# Point mutations in a minibinder against UPF0235 protein EKL02_04625

The target was UPF0235 protein EKL02_04625 from Burkholderiales.

Target sequence: MSRKEGKPATACLRLQVQVMPNAKRTGVAGMHGDALKIRLQAQPVEGKANEALVRFVADALALPKSAVAVSHGATSRRKLLEIVAPGMTTESVREALLARANAE

Starting binder sequence: MSVEEYVRRIERELREFPESLRILRAQLMSIVKKALRIRKNARELKLMYAVAKAWYRGTEENVREEGMDPREAEQIKRVLRLIMRMIERLIREQ

The two are predicted to dock like this:
């Protein structure tokens, strides 16, 4: 048994998101280009929006909050999330989250 | 098979995971625990099914694309199939 060189067990998935703050309800709003659109109830203040985003994504994927972090774009609506989810891919994570858009 | 039997089988399979899959073992158990917490909510159960299915598909892709050990992948997929069937059982109870 061997792991592919360069992909350690703690490797992170990277997911581009476009945040839409001040929403009535937190949820998935579809795609904007290659970024997943996420509506957040939180105000457009960096700390609150990032906290709400991490909480939403972790809960949606049944992951602990520590598995999800904003790695880039902390002060931007376009953010890059790092997600520790061995056995998933960025595409499969996107699919799971997009299921929530259809459920609304 | 009852939901309790699914949980017992899932726990047994997870105990056999090697140490290299420790993080994944915890994450798969987290899916089980969440499904049980929301067991009265068919909408949320369907969303959790989608998470499990996405994990299953991602595991298959990682074998093909990233060289994941096929034996480890089969362990993961067996648990995910049990999780998906457990969730289907919970949905039918609605």
């Amino acid at each position: 048994m061997s792991r592919k060189e360069g992909k350690p067990a703690t490797a992170c998935l990277r997911l581009q998101v476009q945040v839409m703050p001040n929403a009535k309800r937190t949820g998935v709003a579809g795609m904007h280009g290659d970024a997943l659109k996420i509506r957040l109830q939180a105000q457009p203040v960096e700390g609150k929006a990032n906290e709400a985003l991490v909480r939403f994504v972790a809960d949606a994927l049944a992951l602990p909050k520590s598995a999800v972090a904003v790695s880039h774009g902390a002060t931007s609506r376009r953010k890059l999330l790092e997600i520790v989810a061995p056995g998933m891919t960025t595409e499969s994570v996107r699919e799971a989250l997009l299921a929530r858009a259809n459920a609304e | 098979m009852s939901v309790e039997e699914y949980v017992r089988r899932i726990e047994r399979e997870l105990r056999e995971f090697p140490e290299s899959l420790r993080i994944l073992r915890a994450q798969l158990m987290s899916i089980v625990k969440k499904a049980l917490r929301i067991r009265k909510n068919a909408r949320e159960l369907k969303l959790m099914y989608a998470v499990a299915k996405a994990w299953y598909r991602g595991t298959e892709e990682n074998v093909r694309e990233e060289g994941m050990d096929p034996r480890e992948a089969e362990q993961i997929k067996r648990v995910l199939r049990l999780i998906m069937r457990m969730i289907e059982r919970l949905i039918r109870e609605q």

All structures and binding effects described here came from computation, not from measurement.

## 1. Q27V

Predicted binding by the Q27V mutant trailed far behind that of its parent, the starting design. Q27, in binder helix 2, had rested against target L63 and hydrogen-bonded to the backbone of target V84. The mutant could not be placed reliably on the target. Valine is shorter and has no side-chain amide, so loss of that hydrogen bond was a plausible cause. Q27 was kept.

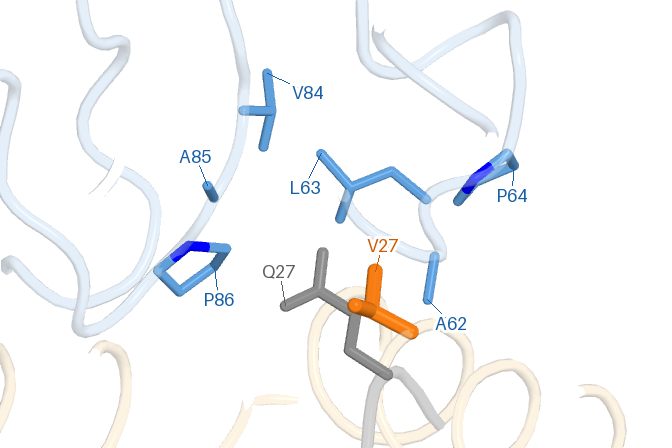
Q27V beside target L63, V84 and P86, with the old side chain in gray, the new one in orange and target residues in blue. Dashes in these pictures mark polar contacts in a single prediction; the text follows the consensus of the predictions, so the two can differ.

## 2. L24A

The L24A mutant gave a predicted gain in affinity. L24, in binder helix 2, had only grazed target P86, and A24 made no persistent contact in this structure. Binder W55 also lost its packing against target L63. The contacts did not explain the gain, although a smaller side chain may have eased the fit beside P86. L24A was carried forward in the new parent.

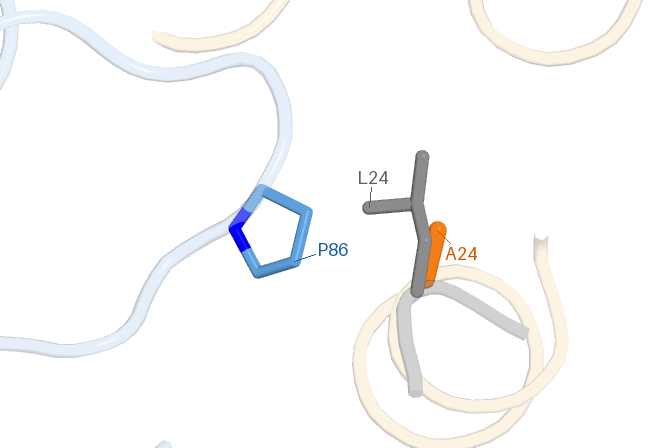
L24A beside target P86.

## 3. E44D

With E44D, computed affinity was greatly diminished versus the parent. E44, in binder helix 3, had formed a salt bridge with target R100, whereas the mutant yielded no dependable bound structure. Aspartate keeps the charge but is one methylene shorter and less favorable in a helix, so reach or helix stability may have suffered. E44 was retained.

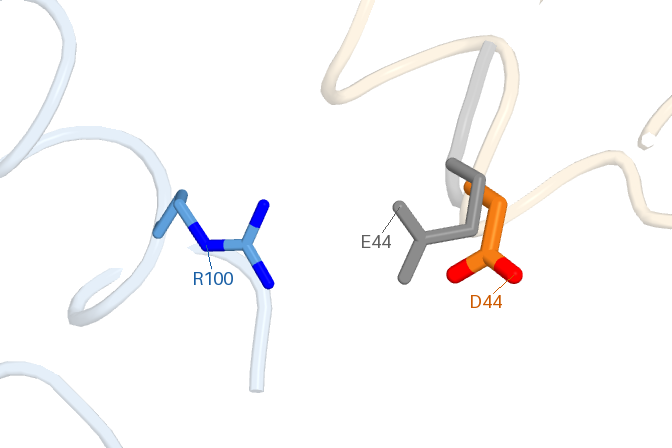
E44D beside target R100.

## 4. T59K

Owing to T59K, the modelled complex weakened sharply. T59, in binder helix 3, had hydrogen-bonded to the backbone of target G87 through both its main chain and its side chain. The mutant's position on the target was uncertain. Threonine's hydroxyl lies near its own backbone and suits such a close approach to a loop, a geometry that the long, charged lysine probably could not reproduce. The parent was unchanged.

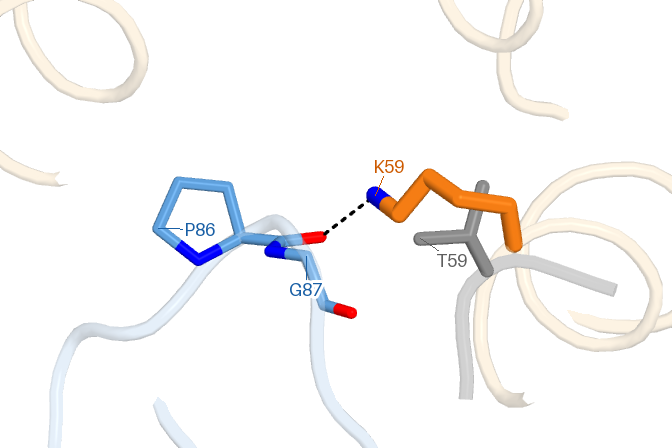
T59K near target P86 and G87.

## 5. L47V

Per the model, binding after L47V moved downward relative to the parent. L47, in binder helix 3, had lain against A99 and R100 in a target helix, and V47 kept only the contact with R100. The shorter side chain apparently covered less of this surface despite being hydrophobic. The mutation was not kept.

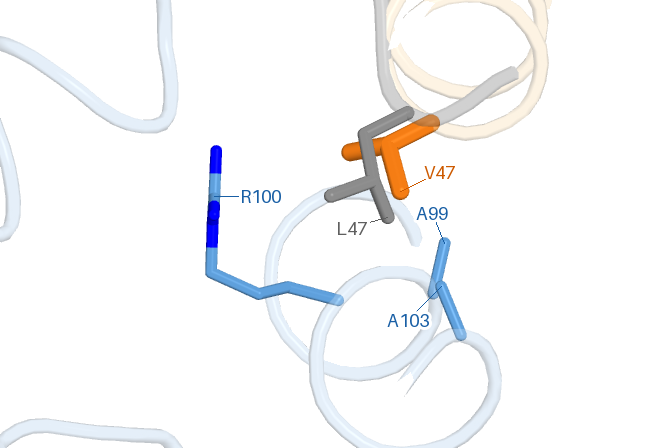
L47V facing target A99, R100 and A103.

## 6. V51F

The V51F mutant's engagement with the target was predicted to fade markedly. V51, in binder helix 3, had made a nonpolar contact with target L61. No trustworthy arrangement of the complex emerged with phenylalanine, suggesting that a space suited to valine could not take an aromatic ring. V51 stayed.

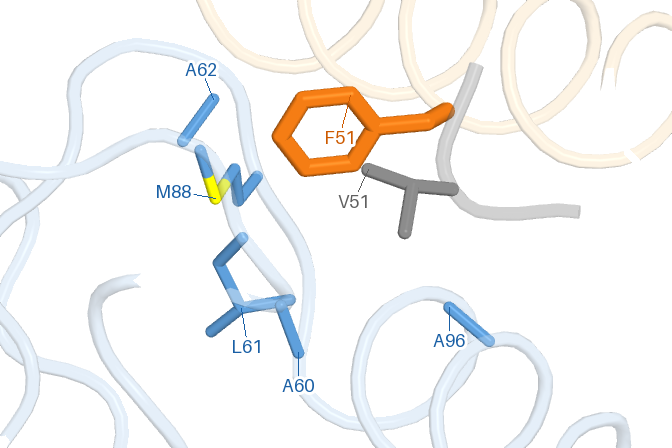
V51F among target L61, A62, M88 and A96.

## 7. N62L

Predicted binding by the N62L mutant surpassed that of the parent. N62, in binder helix 3, had made only glancing contact with target G87, M88 and T89, whereas L62 settled against G87 and T89. Leucine is similar in size but nonpolar, and probably made a better partner for the glycine backbone and the threonine methyl group. The parent became L24A/N62L.

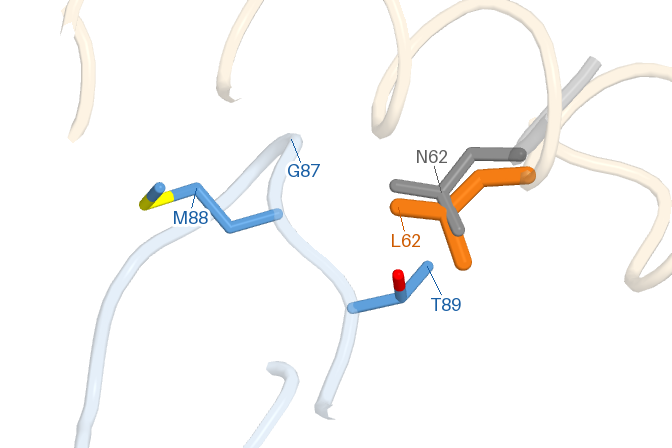
N62L alongside target G87, M88 and T89.

## 8. I23L

The I23L mutant showed predicted affinity on a par with the parent. In binder helix 2, I23 had contacted target P86, while L23 contacted target T10 instead. Binder K34 and M48 both lost their packing against target A62. The new contact may have offset these losses, or they may have mattered little. I23 was retained.

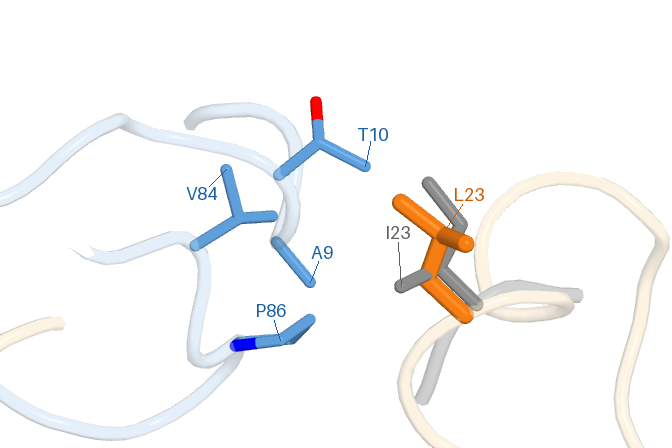
I23L near target A9, T10, V84 and P86.

## 9. M68I

With M68I, the parent's computed affinity was essentially retained. Neither methionine nor isoleucine at this binder loop position touched the target consistently, which fitted the neutral result. A close approach of like charges, binder E61 and target E91, disappeared without evident benefit. The mutation was not carried forward.

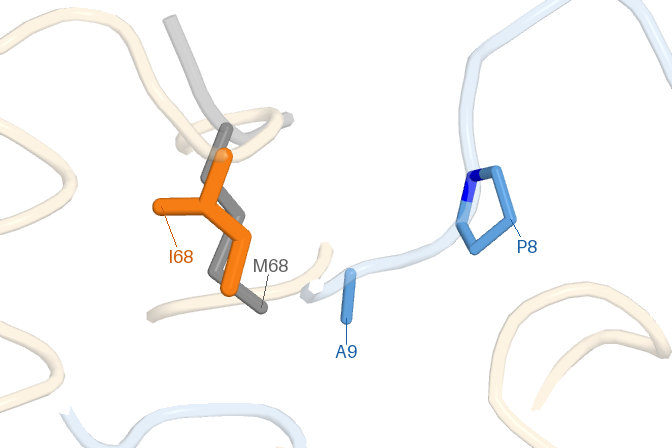
M68I with target P8 and A9.

## 10. E66H

After E66H, the modelled complex stayed about as stable as before. E66, in binder helix 3, had touched target K7 in the starting design but had no lasting partner in the current parent, and H66 found none either. The negative charge therefore seemed dispensable. The parent remained L24A/N62L.

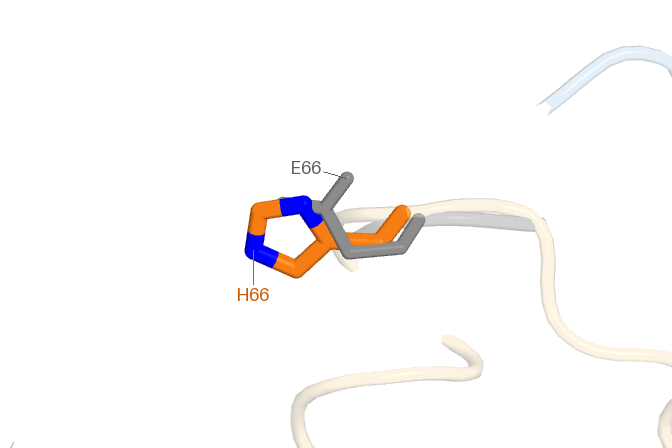
E66H, with no target residue near enough to be drawn.

## 11. W55R

Per the model, W55R moved binding upward relative to the parent. W55, in binder helix 3, had hydrogen-bonded to the backbone of target P86 and lain across P86, G87 and M88. R55 kept the hydrogen bond and the packing against G87 and M88. Elsewhere, binder I23 gained contact with target V84, while target A62 lost its backbone hydrogen bond with binder S30 and its packing with binder K34.

Like tryptophan, arginine combines a hydrogen-bond donor with a surface for packing, and its flexibility may have let the binder sit more favorably along this target loop. The parent became L24A/W55R/N62L.

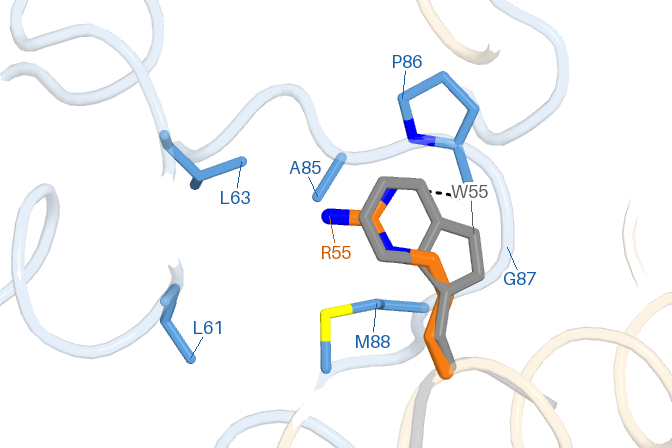
W55R among target L61, L63, P86, G87 and M88.

## 12. L47K

The L47K mutant's engagement with the target was expected to fade severely. Binder L47 had covered target A99 and R100. K47 touched R100 and A103 instead and brought its positive charge close to that of R100. The hydrogen bond from binder S30 to the target A62 backbone returned but did not compensate. As with valine, the A99 contact was lost, and charge repulsion plausibly made this loss the larger one. L47 was kept.

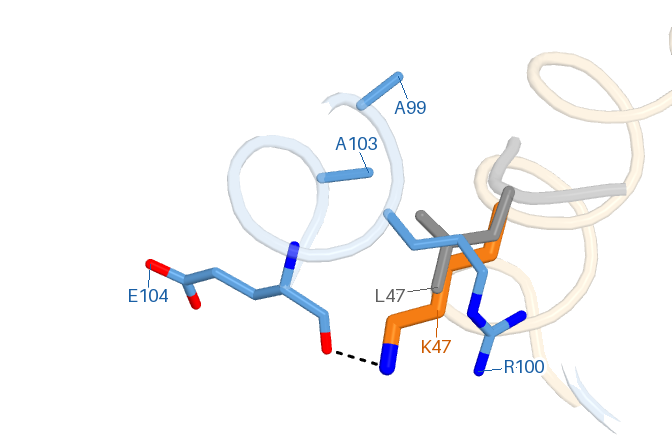
L47K facing target A99, R100, A103 and E104.

## 13. Q27F

Predicted binding by the Q27F mutant fell far short of the parent's. Binder F27 kept glutamine's contact with target L63 and spread over P64, V84, A85 and P86, but could not hydrogen-bond to the V84 backbone. Binder R55 gained a hydrogen bond to the backbone of target L61, while binder I23, A24 and A54 lost contact with target V84, P86 and A96, respectively. Broader packing at one position apparently could not replace the glutamine hydrogen bond and the fit around it. The parent was unchanged.

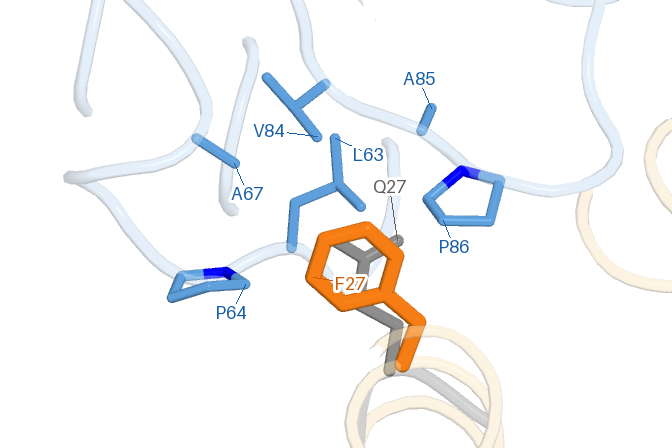
Q27F among target L63, P64, V84, A85 and P86.

## 14. R55P

The R55P mutant showed a large predicted loss of affinity. Binder P55 still touched target G87 and M88, but the hydrogen bond to the P86 backbone, shared by tryptophan and arginine, was gone. Binder Q27 and T59 also lost their side-chain hydrogen bonds to target V84 and G87. Binder S30 gained packing and a backbone hydrogen bond at target A62, and T59 gained packing against G87, without making up the difference. Proline lacks a donor and may also have distorted helix 3. R55 was retained.

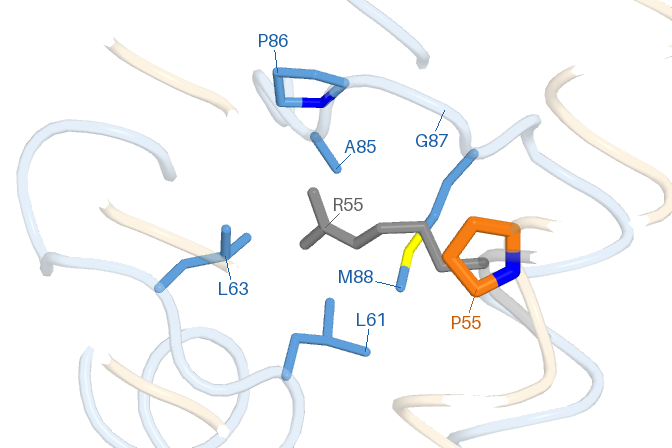
R55P alongside target P86, G87 and M88.

## 15. Q27G

With Q27G, computed affinity dropped far below that of the parent. Binder G27 only brushed target A62, giving up the contact with L63 and the hydrogen bond to V84. Binder I23, A24 and R55 lost packing against target V84, P86 and G87, respectively. A new salt bridge from binder R43 to target E104 and a hydrogen bond from R55 to the target L61 backbone were not enough to offset this. Since removing the side chain was also costly, excess bulk alone could not explain the sensitivity of this position. The mutation was discarded.

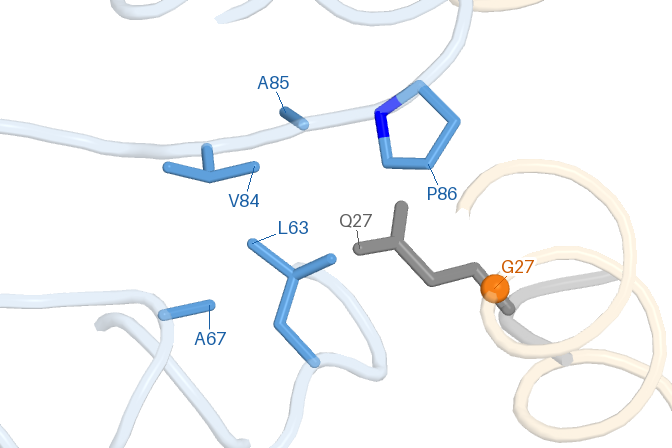
Q27G near target L63, V84 and P86.

## 16. Q27R

Owing to Q27R, the predicted complex became much weaker. No reliable binding mode was obtained, so what replaced the contacts of binder Q27 with target L63 and V84 was unknown. Arginine can donate hydrogen bonds but is longer and charged, which suggested that the site needed glutamine's particular reach or neutrality as well as a donor. Q27 stayed.

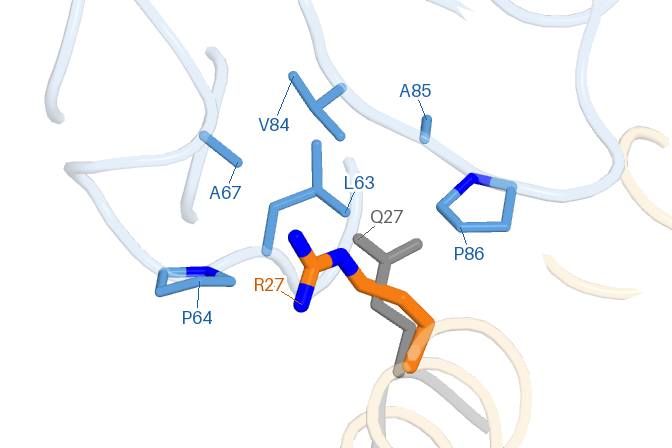
Q27R near target L63, P64, A67 and V84.

## 17. R22H

Per the model, binding after R22H moved neither up nor down appreciably. Although position 22 lies next to I23 in binder helix 2, neither arginine nor histidine engaged the target in a sustained way, which probably explained the tolerance. The parent was retained.

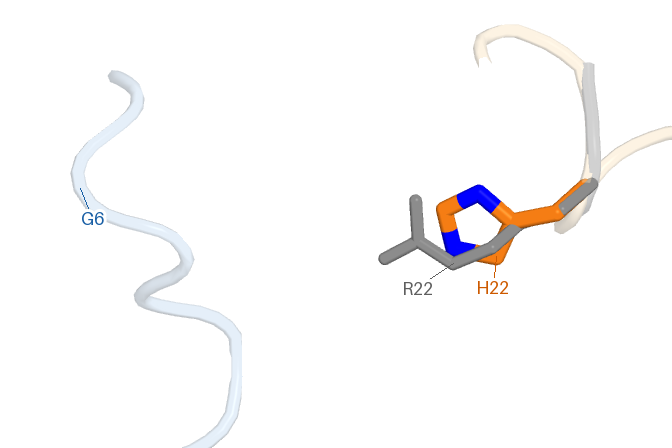
R22H with target G6.

## 18. Q27Y

The Q27Y mutant's engagement with the target was predicted to fade substantially. Binder Y27 leaned against target P86 in place of glutamine's contacts with L63 and the V84 backbone. As with glycine, binder I23, A24 and R55 lost packing against target V84, P86 and G87, although binder S30 regained its hydrogen bond to the target A62 backbone. The tyrosine hydroxyl, at the far end of a rigid ring, was presumably misplaced to stand in for the amide. The mutation was not kept.

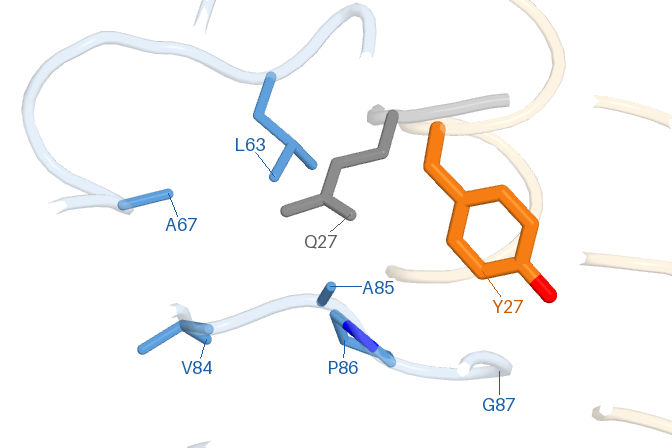
Q27Y among target L63, V84, P86 and G87.

## 19. A54H

Predicted binding by the A54H mutant lagged far behind that of the parent. A54, in binder helix 3, had fitted against S92 and A96 in a target helix. H54 kept these contacts and added packing and a hydrogen bond with target E95, but the salt bridge between binder R57 and E95 was lost. The larger side chain may have displaced a more valuable charged interaction or crowded the two helices. A54 was retained.

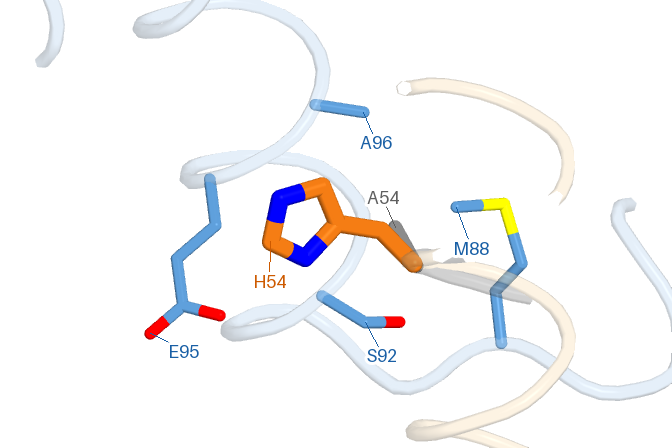
A54H facing target M88, S92, E95 and A96.

## Final design and interface preferences

The best design was L24A/W55R/N62L. It was predicted to bind far better than the starting design, and its interface was modelled with confidence.

Final binder sequence: MSVEEYVRRIERELREFPESLRIARAQLMSIVKKALRIRKNARELKLMYAVAKARYRGTEELVREEGMDPREAEQIKRVLRLIMRMIERLIREQ

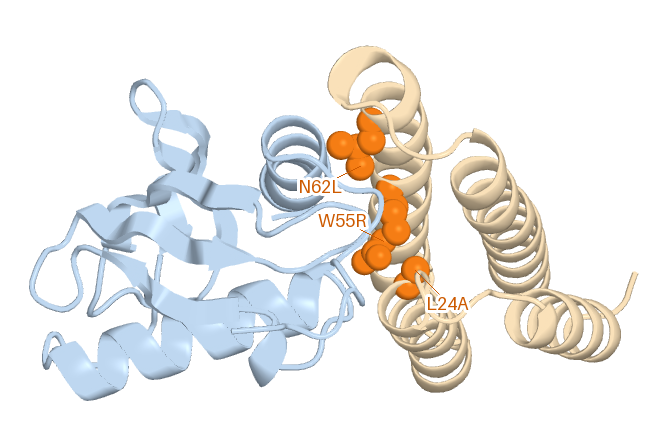
The whole final complex, with the target in pale blue, the binder in pale orange and the side chains changed by L24A/W55R/N62L as orange spheres.

The predictions favored a binder that hydrogen-bonded to the backbone of the target loop from V84 to T89 and packed closely around it. On the binder, this meant glutamine at 27 for target V84, a long donor at 55 for target P86 (arginine in preference to tryptophan), and threonine at 59 for target G87. Every replacement tried for Q27 caused a large predicted loss. Nonpolar binder residues completed the fit: isoleucine at 23, where leucine did about as well, alanine rather than leucine at 24, and leucine rather than asparagine at 62.

Against the target helices, the predictions favored nonpolar binder side chains of matching size: leucine at 47 for target A99 and R100, valine at 51 for target L61, and alanine at 54 for target S92 and A96. Binder K34 and R57 formed salt bridges with target D59 and E95, although neither was mutated to test its contribution, and glutamate was preferred to aspartate at binder position 44.

The predictions disfavored larger rings at binder positions 27, 51 and 54, a shorter side chain at 47 or a positive one beside target R100, lysine at 59, and proline at 55. The mutations tried at binder positions 22, 66 and 68, which lacked persistent target contacts, made little difference. Added contacts did not improve predicted binding when they came at the cost of the hydrogen bond to target V84 or the salt bridge to target E95.